A nanobody against a bacterial DUF5619 protein

The target is a bacterial DUF5619 domain-containing protein. Its site combines a strand near the N-terminus, a neighbouring helical surface and adjoining loops.

Target sequence: MQTLHLDAAELGLDFDTSLKLANHIAEHLLGSAMLLSFYDRDRNLESPAGVSECHQGCATPGWVDYAANRGGTLMVNFGQGRFVFCYMPLD

Starting nanobody: EVQLVESGGGLVQPGRSLTLSCAASGFTLRDYFPGWYRQAPGKQRELVAAIIGLIRIYADSVKGRFTISRDNAKNSIYLQMNSLRPEDTALYYCAASSLSRPRETYWGQGTQVTVSS

Initially, the binder's CDR2 and adjacent framework form backbone hydrogen bonds with target Thr3, His5 and Asp7, while binder Phe33 rests against target Ile25 and His28. Numbering runs sequentially along each chain, without an antibody scheme.

All structures and effects on binding here are computational judgments, not measurements. Each candidate adds mutations to the current lead, the best binder so far, beginning with the starting nanobody.

1. Do Phe33Tyr and Arg56Ala improve, impair or maintain binding? Prediction: They likely impair it. In the current lead, Phe33 in CDR1 packs against target Ile25 and His28, and Arg56 in CDR2 pairs its backbone with target Asp7. The candidate cannot be placed reliably; an added hydroxyl may suit that helical patch poorly, but either mutation could be responsible.

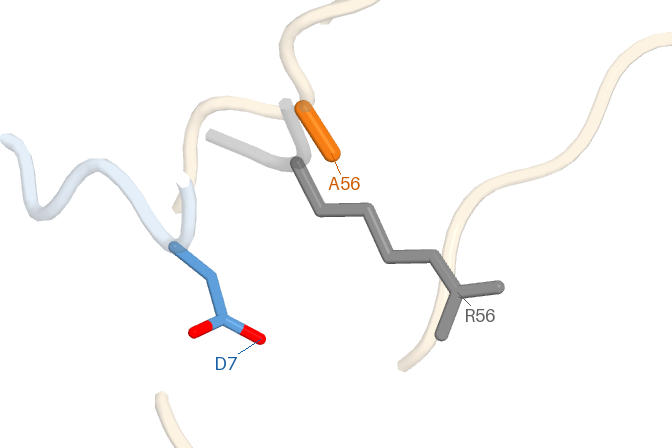
Arg56Ala beside target Asp7, with the old side chain gray, the new one orange and target residues blue. Here and below, any dashes link polar atoms that lie close in one sampled model; the text follows the consensus of the predictions, so the two can differ.

2. Which direction does binding move with Phe33Arg and Ile57Leu? Prediction: Downward. Ile57 in CDR2 normally sits among target Leu4, Leu6 and Ile25. No dependable complex emerges, though a charge at 33 or altered branching at 57 could disturb this hydrophobic region.

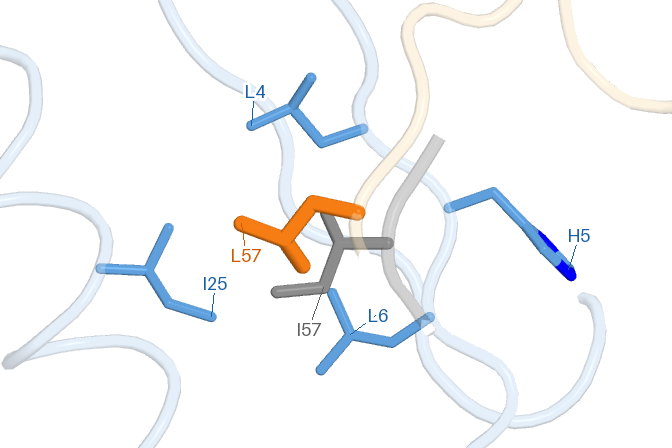
Ile57Leu with target Leu4, His5, Leu6 and Ile25.

3. How do Phe33Ile and Leu99Gln alter the interaction with the target? Prediction: It is diminished. The new binding arrangement is uncertain. Since Leu99 in CDR3 has no steady contact to lose, removing the ring from target Ile25 and His28 is the likelier cause.

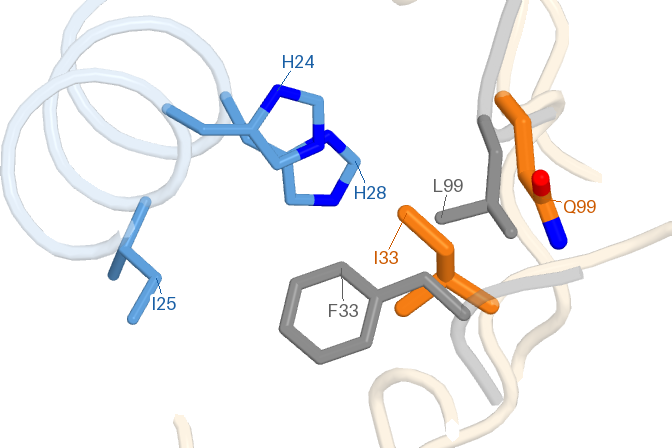
Phe33Ile and Leu99Gln with target His24, Ile25 and His28.

4. Would Arg56Lys and Ser97Glu compromise the binder's hold? Prediction: Unlikely; it probably stays about the same. Lysine keeps the positive charge and the backbone bond to target Asp7. In CDR3, glutamate preserves serine's hydrogen bond to target His28 and adds packing there, without evident benefit. The starting nanobody remains the current lead.

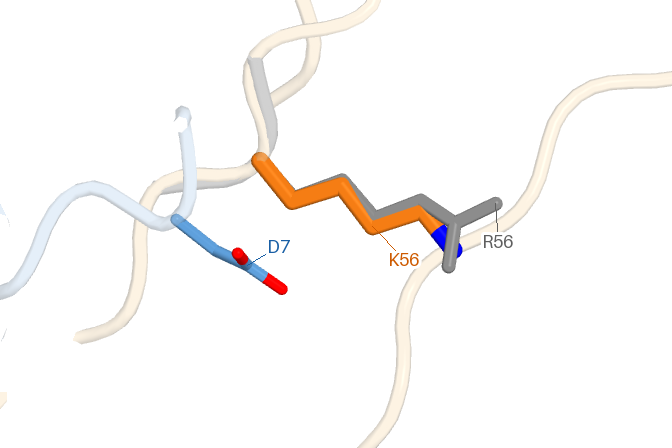
Arg56Lys beside target Asp7.

5. Would you expect Pro34Ala and Ser98Arg to improve, impair or maintain binding? Prediction: They likely improve it, and both are carried forward. Neither position, in CDR1 and CDR3 respectively, contacts the target steadily before or after, although binder Leu99 now meets target His24. A shift in loop shape is plausible, but direct contacts do not explain the gain.

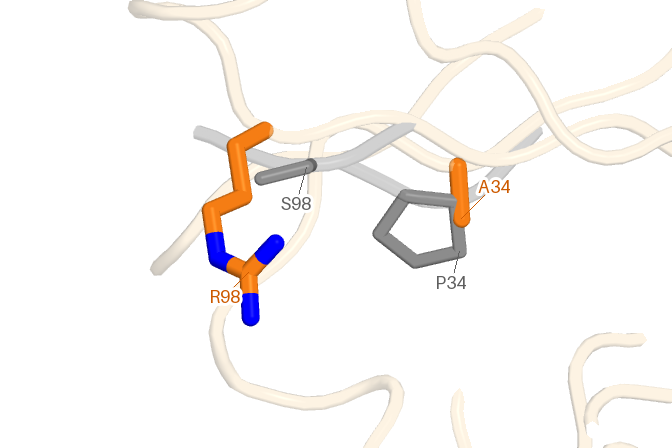
Ser98Arg and Pro34Ala, with no target residue near enough to draw.

6. Which way does binding move with Phe33Leu and Ser100Thr? Prediction: Downward. Leu33 keeps contact with target His28 but loses Ile25, suggesting that leucine cannot span the surface the ring covers. Thr100 in CDR3 only grazes target His24, where serine makes no steady contact.

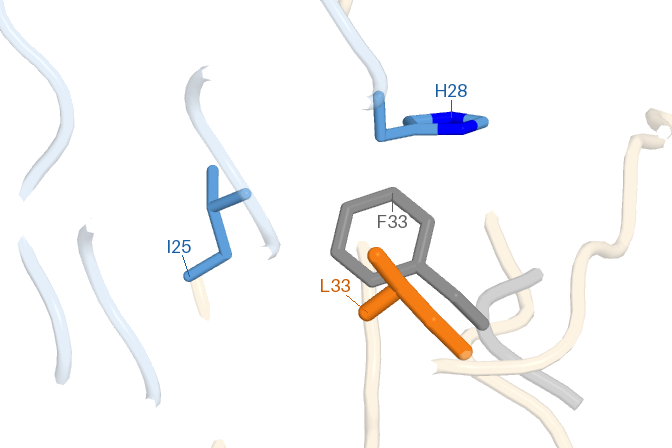
Phe33Leu with target Ile25 and His28.

7. What do Phe33Arg and Pro102Arg do to the interaction? Prediction: It is greatly diminished. Pro102 in CDR3 ordinarily lies against target Glu27 and His28, so both mutations replace a ring on the helix with a long, charged chain. That may disrupt packing, though no trustworthy pose is available to show it.

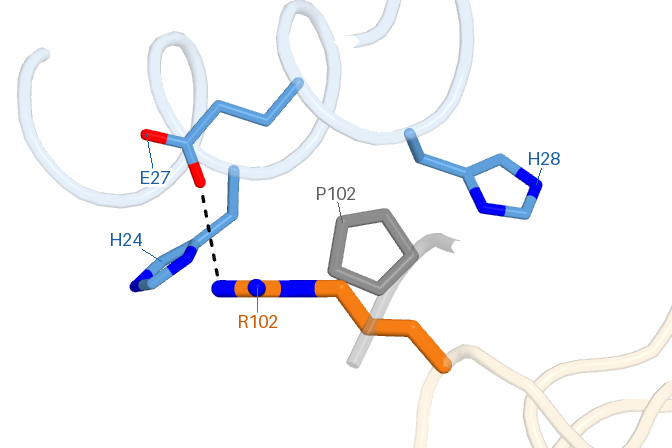
Pro102Arg with target His24, Glu27 and His28.

8. Would Tyr58Trp and Leu99Asn loosen the binder's hold? Prediction: Unlikely; it probably tightens, and this candidate becomes the current lead. Trp58 in CDR2 retains the backbone bond to target His5 and lays its larger ring along His5, Leu6 and Asp7. Asn99 trades packing against target His24 for a hydrogen bond to His28, and binder Phe33 reaches target Leu29. These gains apparently outweigh lost contacts from binder Tyr37, Leu54 and Ile55 to target His28, Leu11 and Ala8, respectively.

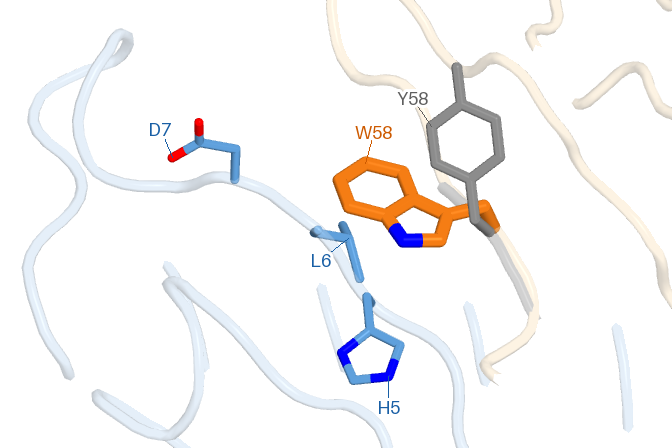
Tyr58Trp with target His5, Leu6 and Asp7.

9. Do Trp58Tyr and Arg103His improve, impair or maintain binding? Prediction: They likely maintain it, and neither is kept. Tyr58 retains only the backbone bond to target His5, while His103 in CDR3 loses arginine's contact with target Gly31 and salt bridge to Asp91. Gains elsewhere, including a hydrogen bond from binder Ser97 to target His28, may compensate.

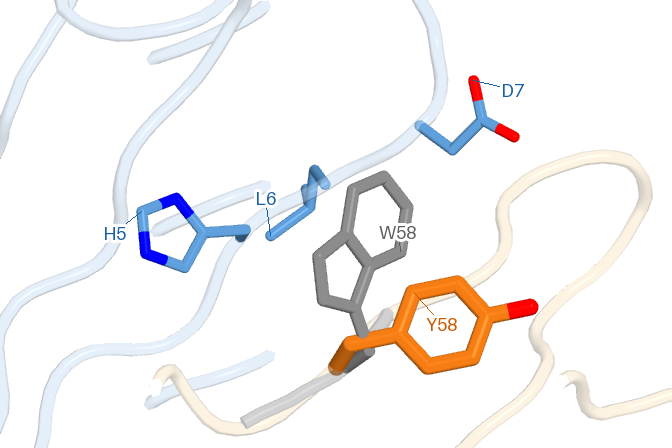
Trp58Tyr with target His5, Leu6 and Asp7.

10. Which direction does binding take with Ile55Trp and Ile57Ser? Prediction: Sharply downward. Between them, these CDR2 isoleucines cover target Leu4, Leu6, Leu11, Leu21 and Ile25. The candidate has no convincing placement; tryptophan may crowd this nonpolar surface, while small, polar serine may leave it unfilled.

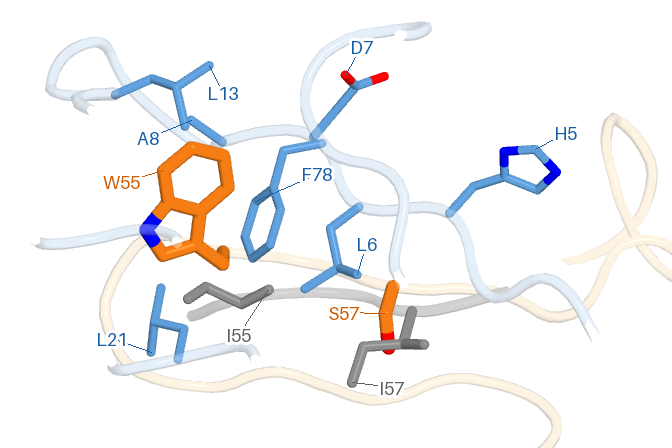
Ile55Trp and Ile57Ser with target His5, Leu6, Asp7, Ala8, Leu13, Leu21 and Phe78.

11. How do Ile55Val and Trp58Tyr alter the interaction? Prediction: They leave it essentially unaltered, so the current lead stands. The shorter valine keeps target Leu6 and Leu21 but misses Leu11, and tyrosine again retains just the backbone bond. Binder Pro102 and Arg103 lose packing, perhaps offset by new hydrogen bonds from Ser97 and Asn99 to target His28 and Glu27, respectively.

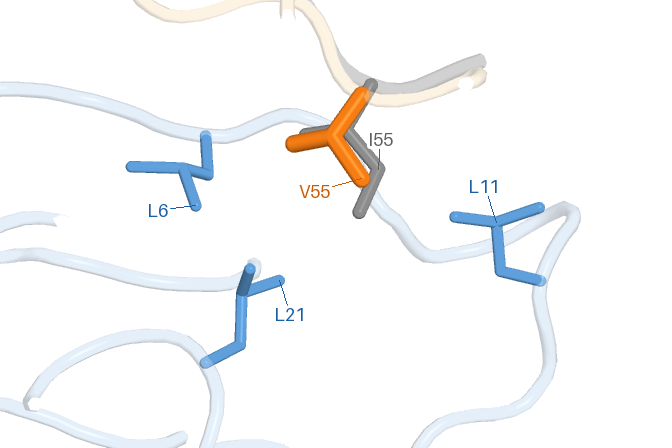
Ile55Val with target Leu6, Leu11 and Leu21.

12. Would Arg56Lys and Trp58Tyr compromise the hold? Prediction: Unlikely; it probably stays level, and neither is adopted. Lys56 makes a backbone bond to target Asp7, where arginine in the current lead only brushes the strand. Tryptophan's packing disappears, but binder Leu54, Ile55 and Ser97 regain contacts, which may balance the loss.

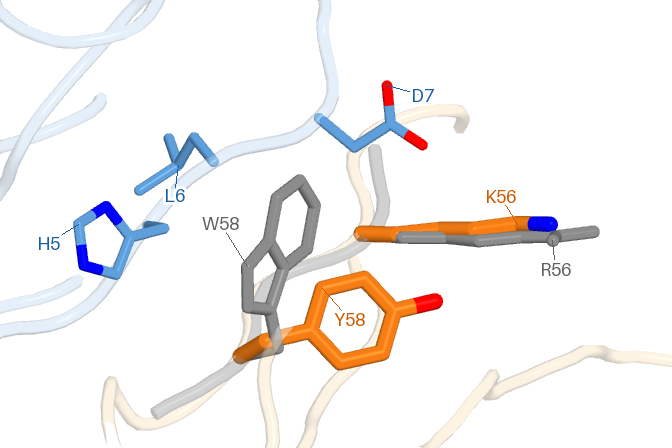
Trp58Tyr and Arg56Lys with target His5, Leu6 and Asp7.

13. Should Phe33Tyr and Ser97Met improve, impair or maintain binding? Prediction: They likely impair it severely. Phe33 covers target Ile25, His28 and Leu29, and Ser97 also touches His28. An extra hydroxyl and a longer side chain could overcrowd this patch, although the resulting geometry is unresolved.

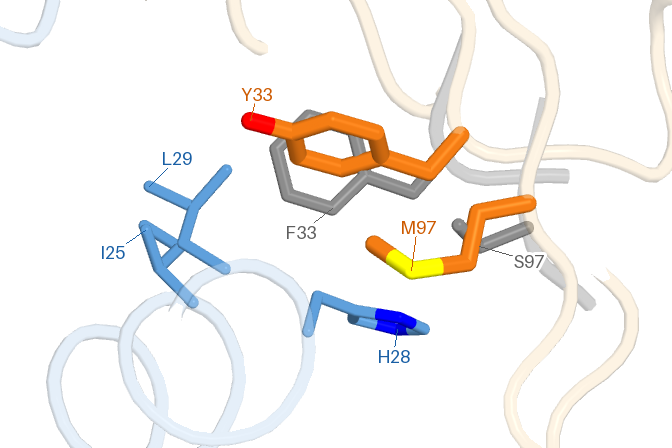
Phe33Tyr and Ser97Met with target Ile25, His28 and Leu29.

14. Where does binding go with Arg56Ile and Trp58Tyr? Prediction: Downward. Position 56 only skims target His5, Leu6 and Asp7 before and after, and Tyr58 keeps the backbone bond without tryptophan's packing. Candidate 12 differs only by having lysine at 56, which implicates isoleucine. A flexible, positive side chain may better suit the neighbourhood of target Asp7.

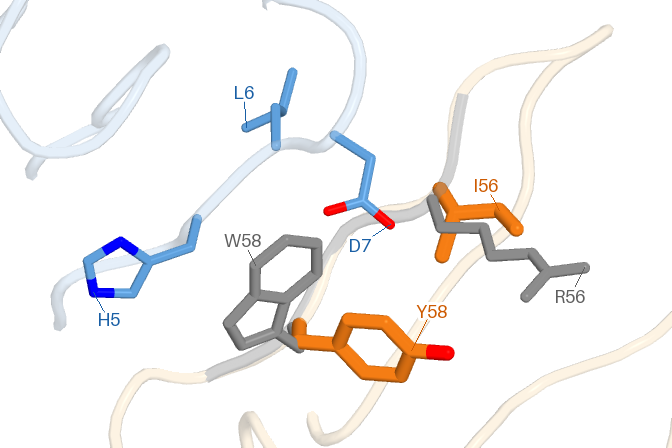
Trp58Tyr and Arg56Ile with target His5, Leu6 and Asp7.

15. How do Pro102Leu and Arg103Leu affect the interaction? Prediction: It is diminished. Proline's packing against target Glu27 and His28 vanishes, as do arginine's contact with Gly31 and salt bridge to Asp91. Neither leucine finds a steady partner. Because candidate 9 tolerates losing the arginine contacts, proline's rigid ring may matter more.

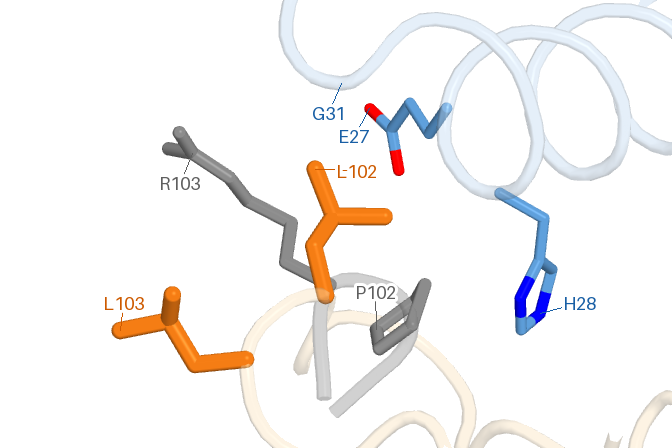
Arg103Leu and Pro102Leu with target Glu27, His28 and Gly31, the old binder overlaid on the new pose.

16. Would Phe33Tyr and Ile55Val compromise the hold? Prediction: Yes, probably severely. The original residues cover target Ile25, His28 and Leu29, and Leu6, Leu11 and Leu21, respectively; their replacements cannot be positioned with confidence. Valine is tolerated in candidate 11, so suspicion falls on placing tyrosine's hydroxyl in largely nonpolar surroundings.

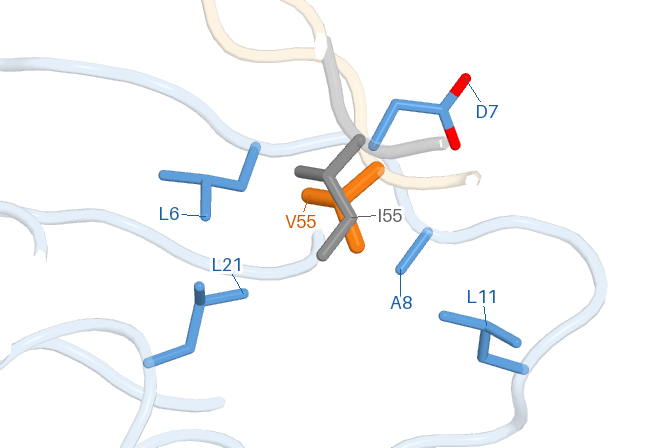
Ile55Val with target Leu6, Asp7, Ala8, Leu11 and Leu21.

17. Do Trp58Leu and Thr105Lys improve, impair or maintain binding? Prediction: They likely improve it, and both join the current lead. Leu58 gives up the ring's packing but keeps the backbone bond to target His5. In CDR3, the longer Lys105 donates a hydrogen bond to the backbone of target His28, where threonine has no steady contact. Binder Ile55, Asp60 and Ser97 also regain contacts, and neither mutation can be credited alone.

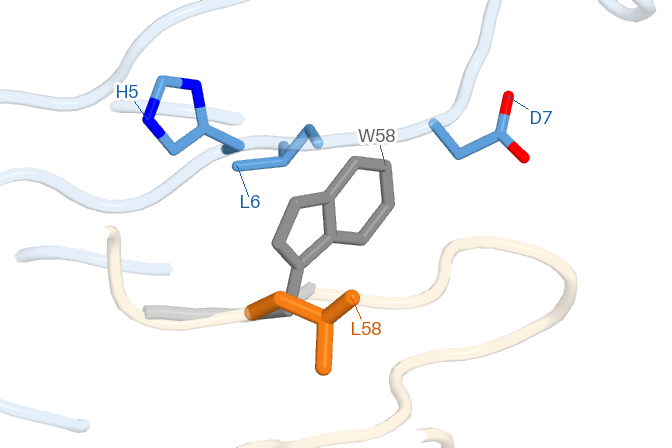
Trp58Leu with target His5, Leu6 and Asp7.

18. Which direction does binding move with Ile55Val and Arg56Lys? Prediction: It stays roughly flat, and the current lead is retained. Valine loses target Leu11 but holds Leu6, Ala8 and Leu21, while lysine preserves the backbone bond to target Asp7. Both conserve their position's chemistry, which probably explains the tolerance.

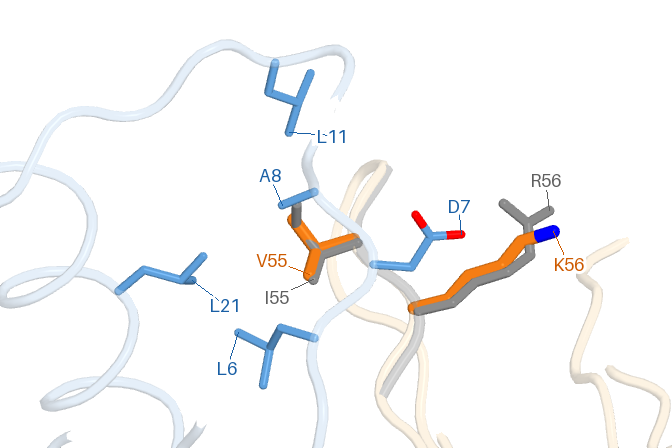
Ile55Val and Arg56Lys with target Leu6, Asp7, Ala8, Leu11 and Leu21.

Candidate 17 is the best overall, with predicted binding far better than that of the starting nanobody. Its net mutations are Pro34Ala, Tyr58Leu, Ser98Arg, Leu99Asn and Thr105Lys.

Final nanobody: EVQLVESGGGLVQPGRSLTLSCAASGFTLRDYFAGWYRQAPGKQRELVAAIIGLIRILADSVKGRFTISRDNAKNSIYLQMNSLRPEDTALYYCAASRNSRPREKYWGQGTQVTVSS

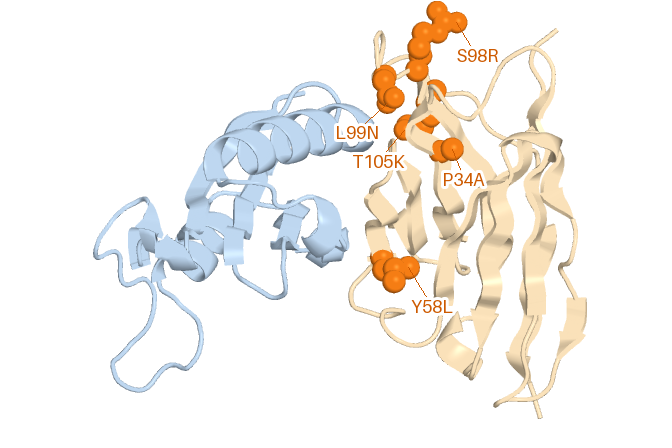
The final complex, with the target pale blue, the binder pale orange and side chains that differ from the start as orange spheres.

Along the target's strand, the predictions favor backbone pairing from binder positions 56, 58 and 60 to target Asp7, His5 and Thr3. Arginine or lysine suits 56, while 58 accommodates tyrosine, tryptophan or leucine. Beside that pairing, they favor a fitted hydrophobic core: phenylalanine at 33 against target Ile25, His28 and Leu29, isoleucine at 57 against target Leu4, Leu6 and Ile25, and isoleucine or valine at 55 against target Leu6 and Leu21.

Around target His28, the favored binder offers hydrogen bonds from Ser97, Asn99 and Lys105, with Pro102 packed alongside. Its Arg103 forms a salt bridge to target Glu27 but appears more replaceable, and Ala34 with Arg98 seems to help indirectly. The predictions argue against isoleucine at 56, a bulky 55 combined with a small polar 57, and paired leucines at 102 and 103. Most consistently, they disfavor candidates that replace Phe33, even with tyrosine.